# Side-chain swaps in a nanobody against the RelE toxin

The target is the addiction module toxin RelE from Methylobacteriaceae, or possibly one domain of it: MRIFLPLDFAKRAAKQKVTDNDLREAVARAERDLIDARLGLALIKQRIPRAGQGRSGGFRSIIVYKRGTIAIFLHLFAKNARANLTKTETQVFRDLAATLASLSDEALERVAAAQSWRRIDDGKRDDALPQ

The starting binder is a 122-residue nanobody: EVQLVESGGGVVQPGGSLRLSCAASGFTLEFYNMYWYRQAAGIERELIASITSLILRDYADSVKGRFTISRDNSENTMYLQMNSLRAEDTGLYYCVKTKKPPVGNSGGDLVWGQGTLVTVSS

Co-folded model of the target and the binder:
Amino acid sequence: MRIFLPLDFAKRAAKQKVTDNDLREAVARAERDLIDARLGLALIKQRIPRAGQGRSGGFRSIIVYKRGTIAIFLHLFAKNARANLTKTETQVFRDLAATLASLSDEALERVAAAQSWRRIDDGKRDDALPQ
Amino acid sequence: EVQLVESGGGVVQPGGSLRLSCAASGFTLEFYNMYWYRQAAGIERELIASITSLILRDYADSVKGRFTISRDNSENTMYLQMNSLRAEDTGLYYCVKTKKPPVGNSGGDLVWGQGTLVTVSS
Repeated sequence: MRIFLPLDFAKRAAKQKVTDNDLREAVARAERDLIDARLGLALIKQRIPRAGQGRSGGFRSIIVYKRGTIAIFLHLFAKNARANLTKTETQVFRDLAATLASLSDEALERVAAAQSWRRIDDGKRDDALPQ
Repeated sequence: EVQLVESGGGVVQPGGSLRLSCAASGFTLEFYNMYWYRQAAGIERELIASITSLILRDYADSVKGRFTISRDNSENTMYLQMNSLRAEDTGLYYCVKTKKPPVGNSGGDLVWGQGTLVTVSS
């Protein structure tokens, strides 16, 4: 499974001391169908718990997600900063998710390289493709 | 009230650097297509850098490798880092947004800042 961090997300996650393992765990929960909210086709919201944070310091992330295929982290926000996205903000994420989810694996890799996205896959798996 | 306020322009020698800022108010900058344009005297405005679709950055060939667009969404501010400046880079630099968020692949009208002047001279 491929996991991508676009440039602005990676910068924000690092500033907020969100680790790669925190992000992998959020995807791992989604792979077990433990999804905090479904916002549209290929679009989910996941809680990002952080060690040492109090109960008001948790984060949430908006993720383009296709089971067993891709996760692209789009947006990170603190739980206490806002409870919900606006209707317009949600639609912006939905349109982007539809576009990104429609890309072939090759096209997605080209976009990720051109845009300097960071990849944080949890290691190689043979279970996705029988090649 | 929607406002785009550019700052950081000035006079610099060739080879120097400047960082432009665009402070946005009245909207959340993250959710709009954002642009830097420049205009030299007697020339049409030139698109030089963009952040679109939340995550896609692009540059005009004339500035690629020398200029870097960025933003700080917690400060609602966009930046243009300009390195290795040349005399040809002299002009007014505009922060620009689309009037509407990029929903349904909408293009359309632009909202312009007032501009900040960059002068590159020896």

The site is mostly helical. A target helix running through Thr88 to Leu100 presents nonpolar Val92, Phe93 and Leu96 among polar neighbours. Nearby lie the target's Pro6, Leu7 and Asp8, strand residues Leu74 and His75, and Val111, Gln115 and Trp117. The nanobody meets this surface with all three CDR loops and framework residue Arg71.

All structures and binding effects here are computed, and none is measured. Numbering is sequential along each chain and follows no antibody scheme.

## Valine 103 to threonine

The binder's Val103, in CDR3, rests against the target's Gln91 and Val92. The swap is predicted to be neutral and is not kept. Threonine touches the same residues, probably because it has nearly the same branched shape.

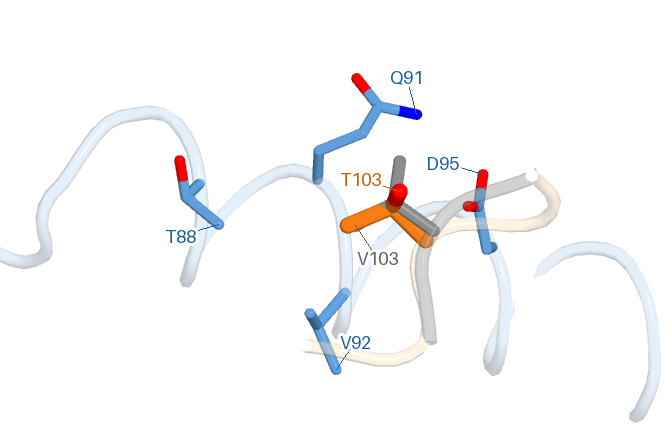
Valine 103 (gray) to threonine (orange), with target residues Thr88, Gln91, Val92 and Asp95 in blue. Throughout, dashed lines are the polar contacts of just the one model drawn; a bond that most other predictions lack is treated as absent in the text.

## Phenylalanine 31 to isoleucine

In CDR1, Phe31 lies against the target's Glu89, Val92 and Phe93. With isoleucine, the nanobody is far less likely to bind, by the model, so the starting design stands. Ile31 still meets Glu89 and Val92 but misses Phe93. New contacts elsewhere, including a hydrogen bond from binder Ser74 to target Arg12, do not compensate, which suggests that the contact between aromatic rings matters.

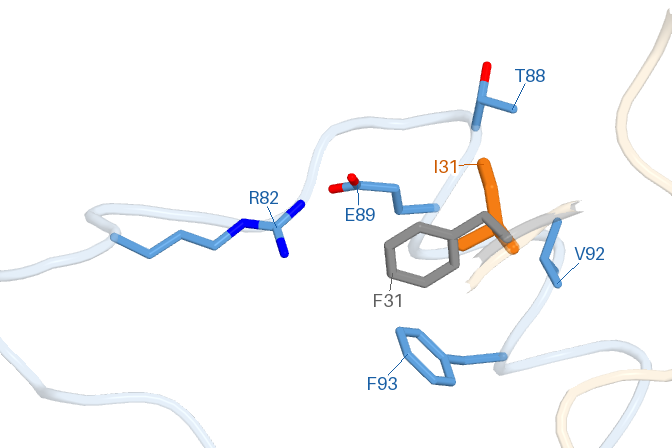
Phenylalanine 31 to isoleucine, beside the target's Glu89, Val92 and Phe93.

## Leucine 56 to phenylalanine

Leu56, in CDR2, touches the target's Gln115. Phenylalanine is predicted to be beneficial, and this variant becomes the best design so far. The ring keeps Gln115 and also reaches target Leu96, likely burying nonpolar surface that leucine leaves uncovered.

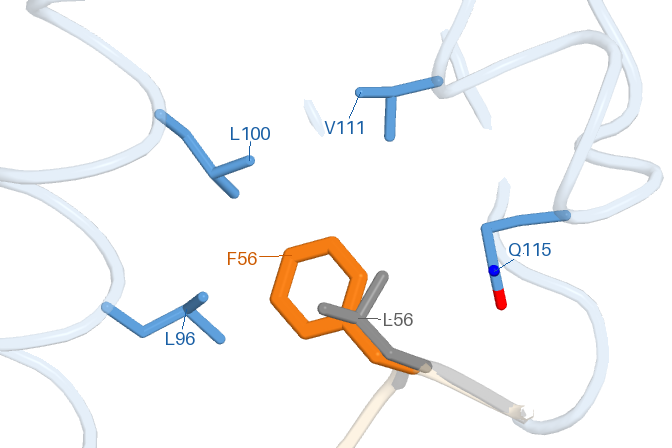
Leucine 56 to phenylalanine, with the target's Leu96, Leu100, Val111 and Gln115.

## Phenylalanine 31 to threonine

In the design carrying Phe56, the binder's Phe31 contacts target Glu89 and Phe93. Threonine is predicted to be strongly deleterious and is dropped. It only grazes Glu89 and Val92, and appears too short and polar to replace a ring against Phe93.

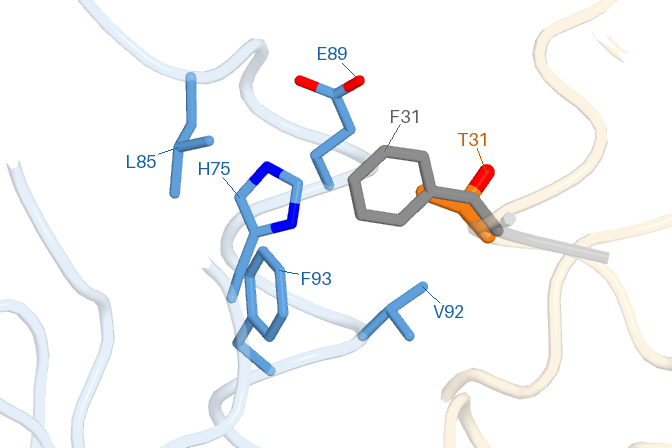
Phenylalanine 31 to threonine, near the target's His75, Glu89, Val92 and Phe93.

## Isoleucine 55 to phenylalanine and arginine 57 to threonine

Both swaps fall in CDR2. Ile55 sits among the target's Pro6, Leu74, Leu96 and Trp117. Arg57 touches target Leu7, forms a salt bridge with Asp8 and makes a backbone hydrogen bond to Gln115.

By the model, the variant is far less likely to bind than the best design so far, and neither swap is kept. It cannot be placed reliably on the target, so its contacts are unknown. Crowding at position 55 and loss of charge at 57 are both plausible causes, and this variant cannot separate them.

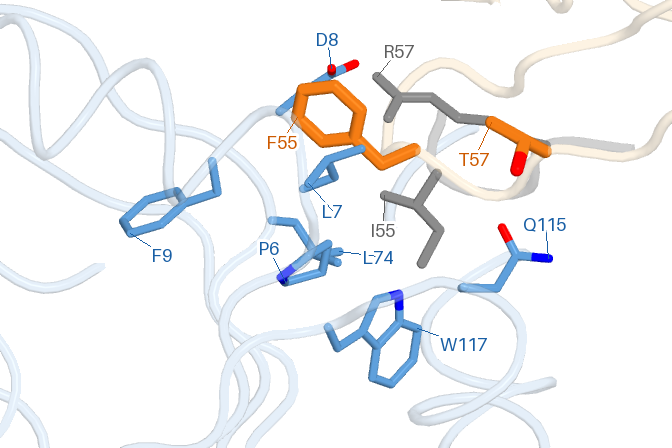
Isoleucine 55 to phenylalanine and arginine 57 to threonine, overlaid on the earlier design's pose near target Pro6, Asp8, Leu74 and Trp117.

## Proline 102 to glycine and valine 103 to threonine

In CDR3, Pro102 leans on the target's Val92, and Val103 on Gln91 and Val92. The pair is predicted to be neutral and is not carried forward. Gly102 just brushes Val92, Thr103 has no lasting contact, and binder Gly104 loses its backbone hydrogen bond to target Asp95, while Phe31 regains Val92. These CDR3 contacts seem to contribute little, though the gain at Phe31 may offset some loss.

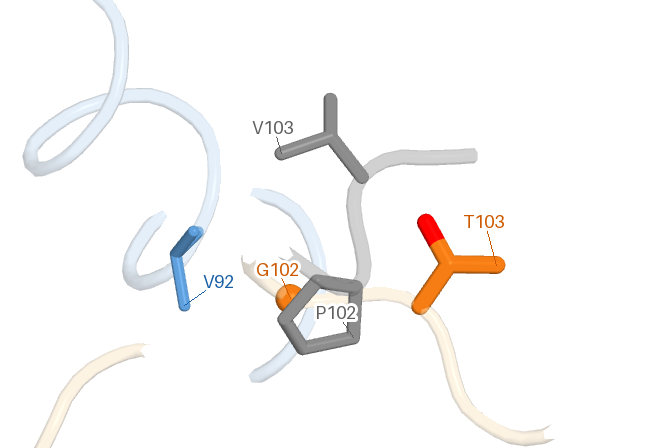
Proline 102 to glycine and valine 103 to threonine near target Val92, with the old binder overlaid on the new pose.

## Arginine 57 to serine

The binder's Arg57, which engages target Leu7, Asp8 and Gln115, now changes alone. Serine is predicted to be deleterious, so arginine stays. The backbone hydrogen bond to Gln115 survives, but the Leu7 contact and the Asp8 salt bridge disappear. Either loss could explain the cost.

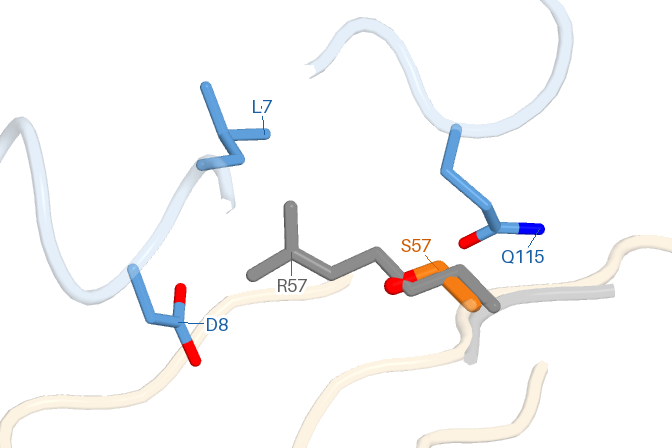
Arginine 57 to serine, with the target's Leu7, Asp8 and Gln115.

## Phenylalanine 56 to lysine

The binder's Phe56 spans target Leu96 and Gln115. The model makes the lysine variant much less likely to bind, and it is set aside. Lys56 only skims Gln115, and neighbouring Ile55 trades target Leu74 for Leu100. Binder Arg71 gains a backbone hydrogen bond to target Lys11, without rescuing the variant. A charged, flexible chain probably suits the nonpolar surface around Leu96 poorly.

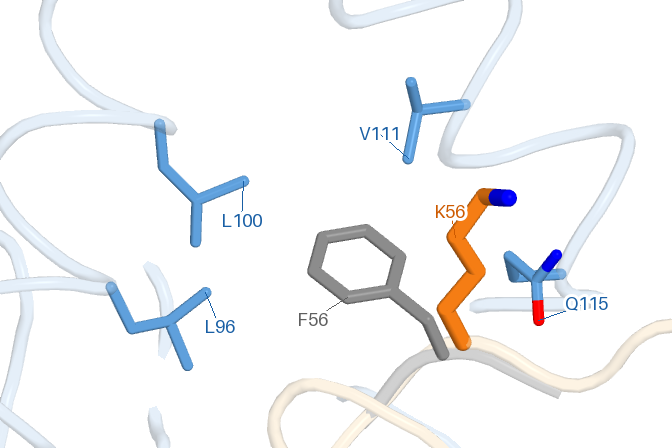
Phenylalanine 56 to lysine, with the target's Leu96, Leu100, Val111 and Gln115.

## Glutamate 30 to tyrosine and arginine 57 to histidine

Glu30, in CDR1, hydrogen bonds to the target's His75, while Arg57 meets target Leu7, Asp8 and Gln115. Together the swaps are predicted to be neutral, leaving the best design so far unchanged.

Tyr30 lies against target His75 and Phe93 and hydrogen bonds to the backbone of Leu74. His57 keeps Leu7 and the bond to Gln115 but lacks the salt bridge. Gains at position 30 may balance a loss at 57, or covering Leu7 may matter more than the charge.

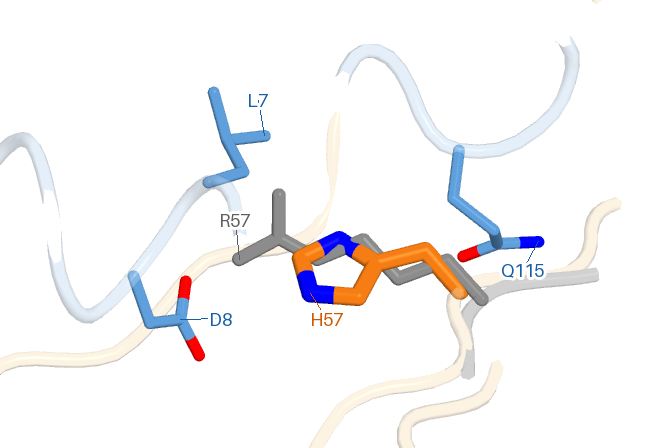
Arginine 57 to histidine, with the target's Leu7, Asp8 and Gln115.

## Serine 53 to arginine

Ser53, in CDR2, makes only glancing contact with the target's Leu96. Arginine is predicted to be beneficial and joins Phe56 in the best design so far. Arg53 lies along target Thr99 and hydrogen bonds both to it and to the backbone of Asp95, while Phe31 picks up Val92 again. Arginine's length likely brings its hydrogen bond donors to polar groups that serine cannot reach.

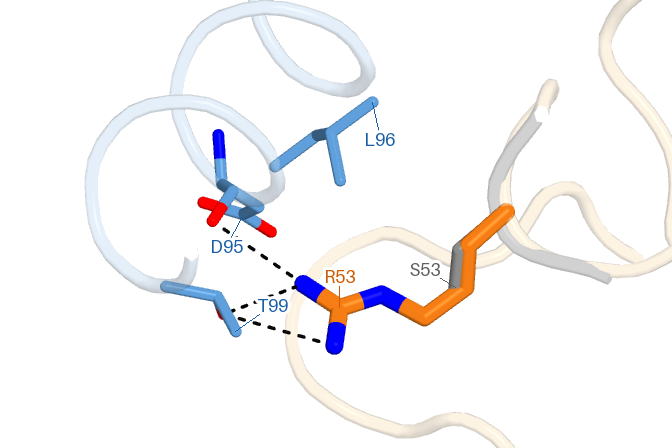
Serine 53 to arginine, beside the target's Asp95, Leu96 and Thr99.

## Phenylalanine 31 to arginine and arginine 57 to asparagine

The binder's Phe31 covers target Glu89, Val92 and Phe93, and its Arg57 holds Leu7, Asp8 and Gln115. This combination is predicted to be strongly deleterious and is discarded. The model finds no dependable placement, so no contacts are available to explain the result. Earlier single swaps at both positions were costly, so either change could contribute.

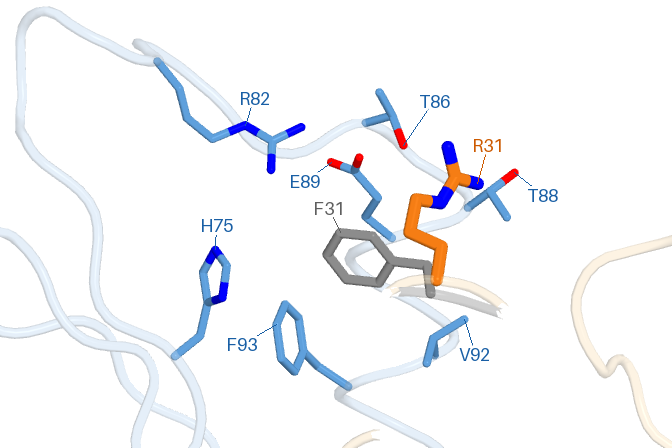
Phenylalanine 31 to arginine, overlaid on the earlier design's pose near target Thr88, Glu89, Val92 and Phe93.

## Isoleucine 55 to histidine

The binder's Ile55 occupies the nonpolar pocket formed by target Pro6, Leu74, Leu96 and Trp117. With histidine, binding is far less likely, by the model, and isoleucine is retained. The variant's position on the target is too uncertain to read contacts from. A reasonable inference is that this pocket offers a polar ring few hydrogen bond partners in exchange for the water it must shed.

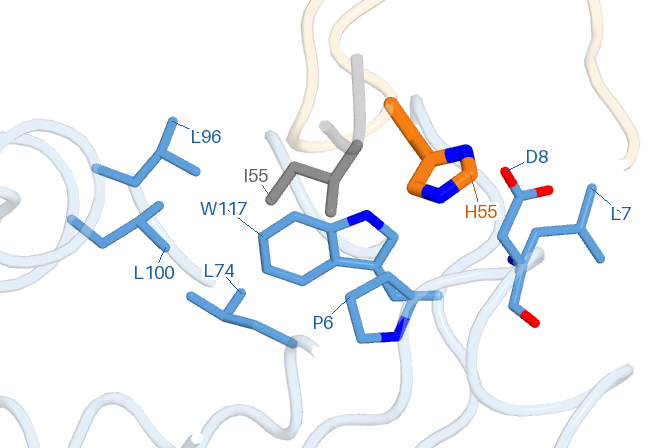
Isoleucine 55 to histidine, with the target's Pro6, Leu74, Leu96 and Trp117.

## Arginine 53 to phenylalanine

The binder's Arg53 hydrogen bonds to target Thr99 and the backbone of Asp95. Phenylalanine is predicted to be deleterious, so Arg53 remains. The ring loses those bonds and hardly reaches Leu96. Arginine's advantage therefore seems to come from its reach and polar tip, which bulk alone does not replace.

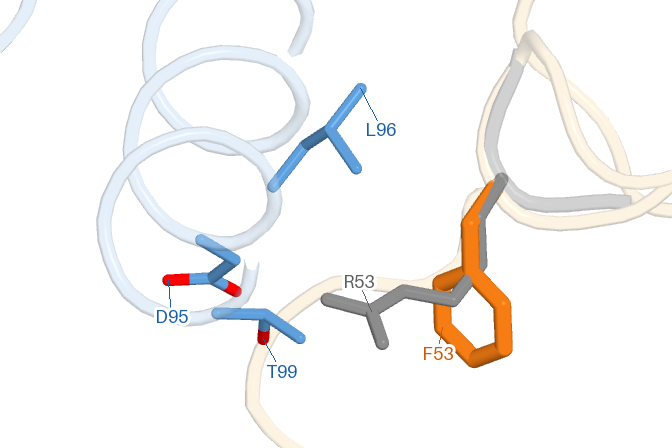
Arginine 53 to phenylalanine, beside the target's Asp95, Leu96 and Thr99.

## Glutamate 30 to methionine and aspartate 109 to proline

The binder's Glu30 hydrogen bonds to target His75, whereas Asp109, in CDR3, has no persistent contact with the target. The variant is more likely to bind, by the model, and both swaps enter the best design so far.

Met30 rests against His75 in place of the hydrogen bond, Pro109 stays off the interface, and binder Pro102 loses its contact with target Val92. Methionine may suit the partly nonpolar surroundings of His75, or proline may stiffen CDR3. Neither swap is tested alone, so neither can take the credit.

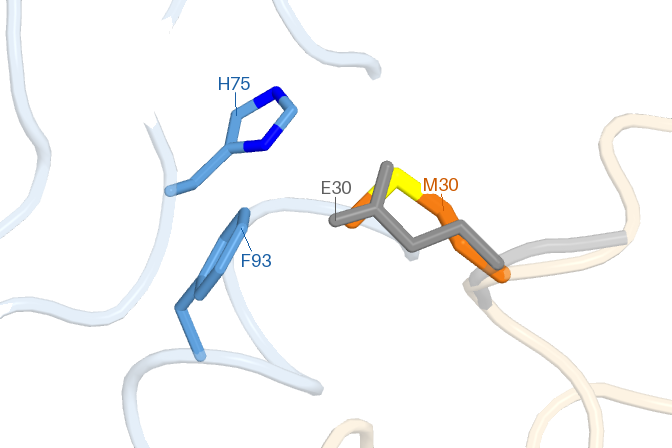
Glutamate 30 to methionine, with the target's His75 and Phe93.

## Isoleucine 55 to tryptophan

The binder's Ile55 is still nestled among target Pro6, Leu74, Leu96 and Trp117. Tryptophan is predicted to be strongly deleterious and is not adopted. It keeps Leu96 and Trp117 and reaches Leu100, Val111 and Gln115, but gives up Pro6 and Leu74, and binder Phe56 loses Leu96. The large ring apparently fits the original pocket poorly and intrudes on its neighbour, so touching more of the target does not help.

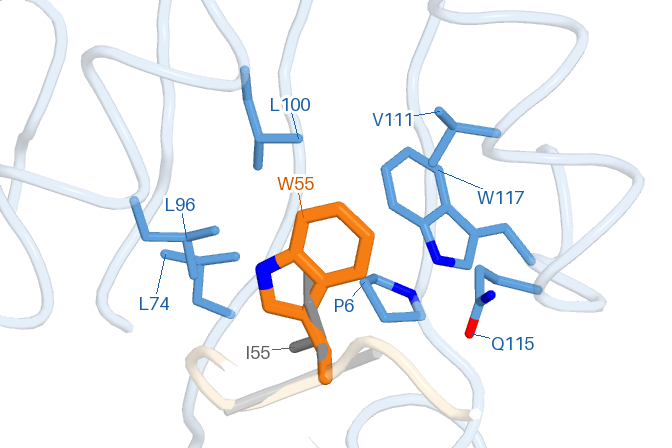
Isoleucine 55 to tryptophan, among the target's Pro6, Leu74, Leu96, Leu100, Val111, Gln115 and Trp117.

## Proline 101 to leucine and proline 102 to methionine

In CDR3, Pro101 contacts the target's Thr88, and Pro102 now only brushes Asp95. The model rates the variant less likely to bind, and both prolines stay. Leu101 keeps Thr88 and Met102 reaches Val92, while binder Val103 loses target Gln91. This exchange does not clearly explain the result, and the prolines may help by restraining the loop.

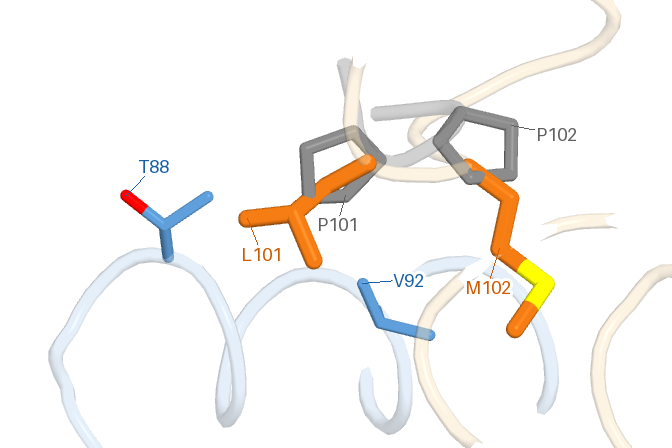
Proline 101 to leucine and proline 102 to methionine, with the target's Thr88 and Val92.

## Phenylalanine 31 to arginine

The binder's Phe31, against target Glu89, Val92 and Phe93, changes to arginine with no accompanying swap. The effect is predicted to be strongly deleterious, and phenylalanine is kept. Arg31 lies against Thr88 and Glu89, away from Val92 and Phe93. Binder Met30 picks up Phe93, but Arg53 loses its bond to the Asp95 backbone, and CDR3 loses contact with Thr88 and Gln91. Replacing the ring with a charge seems to unsettle the fit along the helix.

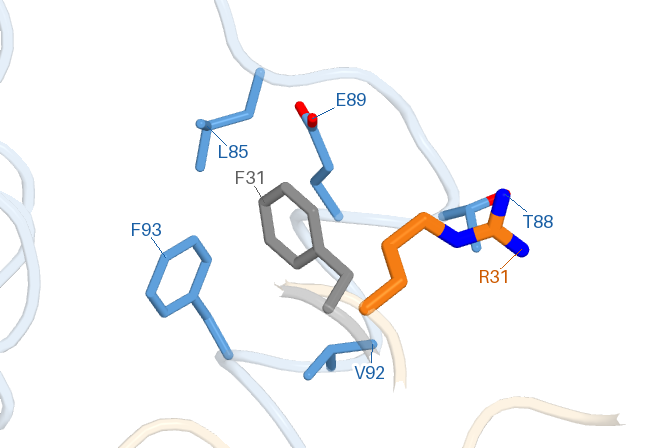
Phenylalanine 31 to arginine, with the target's Leu85, Thr88, Glu89, Val92 and Phe93.

## The final design

The overall best design carries glutamate 30 to methionine, serine 53 to arginine, leucine 56 to phenylalanine and aspartate 109 to proline. By the model, it is far more likely to bind than the starting nanobody, and its interface is predicted with confidence.

Its sequence is: EVQLVESGGGVVQPGGSLRLSCAASGFTLMFYNMYWYRQAAGIERELIASITRLIFRDYADSVKGRFTISRDNSENTMYLQMNSLRAEDTGLYYCVKTKKPPVGNSGGPLVWGQGTLVTVSS

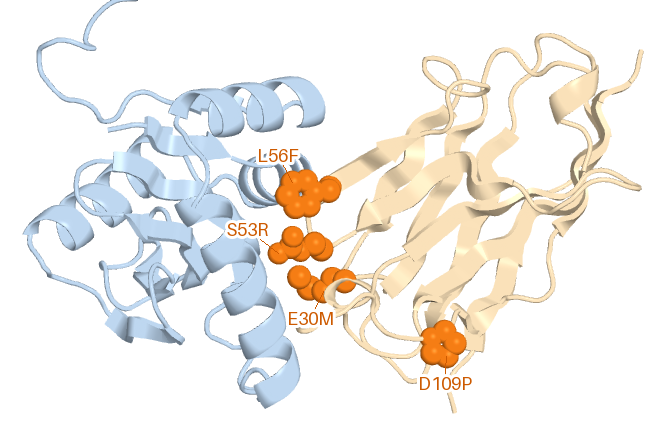
The whole final complex, with the target pale blue, the binder pale orange and the side chains that differ from the start as orange spheres.

## What this target wants from a binder

The predictions favor a closely fitted nonpolar core built from CDR1 and CDR2. Binder position 31 does best with phenylalanine against target Val92 and Phe93. Position 55 favors a compact, nonpolar side chain such as isoleucine among Pro6, Leu74, Leu96 and Trp117. Position 56 favors phenylalanine, which in the final design covers target Leu96, Val111 and Gln115. Binder Leu54 also lies in this core but is untested.

Around the core, the predictions favor long polar side chains: Arg53 for hydrogen bonds to target Asp95 and Thr99, and Arg57 for Leu7 and Asp8, although histidine at 57 is tolerated alongside Tyr30. Framework Arg71 also pairs with Asp8 and is never varied. Met30 and Pro109 are favored as a pair. CDR3 positions 102 and 103 look more forgiving, though replacing Pro101 and Pro102 together carries a predicted cost.

The swaps to avoid, by the model, are those that remove the ring at 31, put a polar or oversized ring at 55, put lysine at 56, shorten 57 to serine, or take the hydrogen bonding tip away from 53.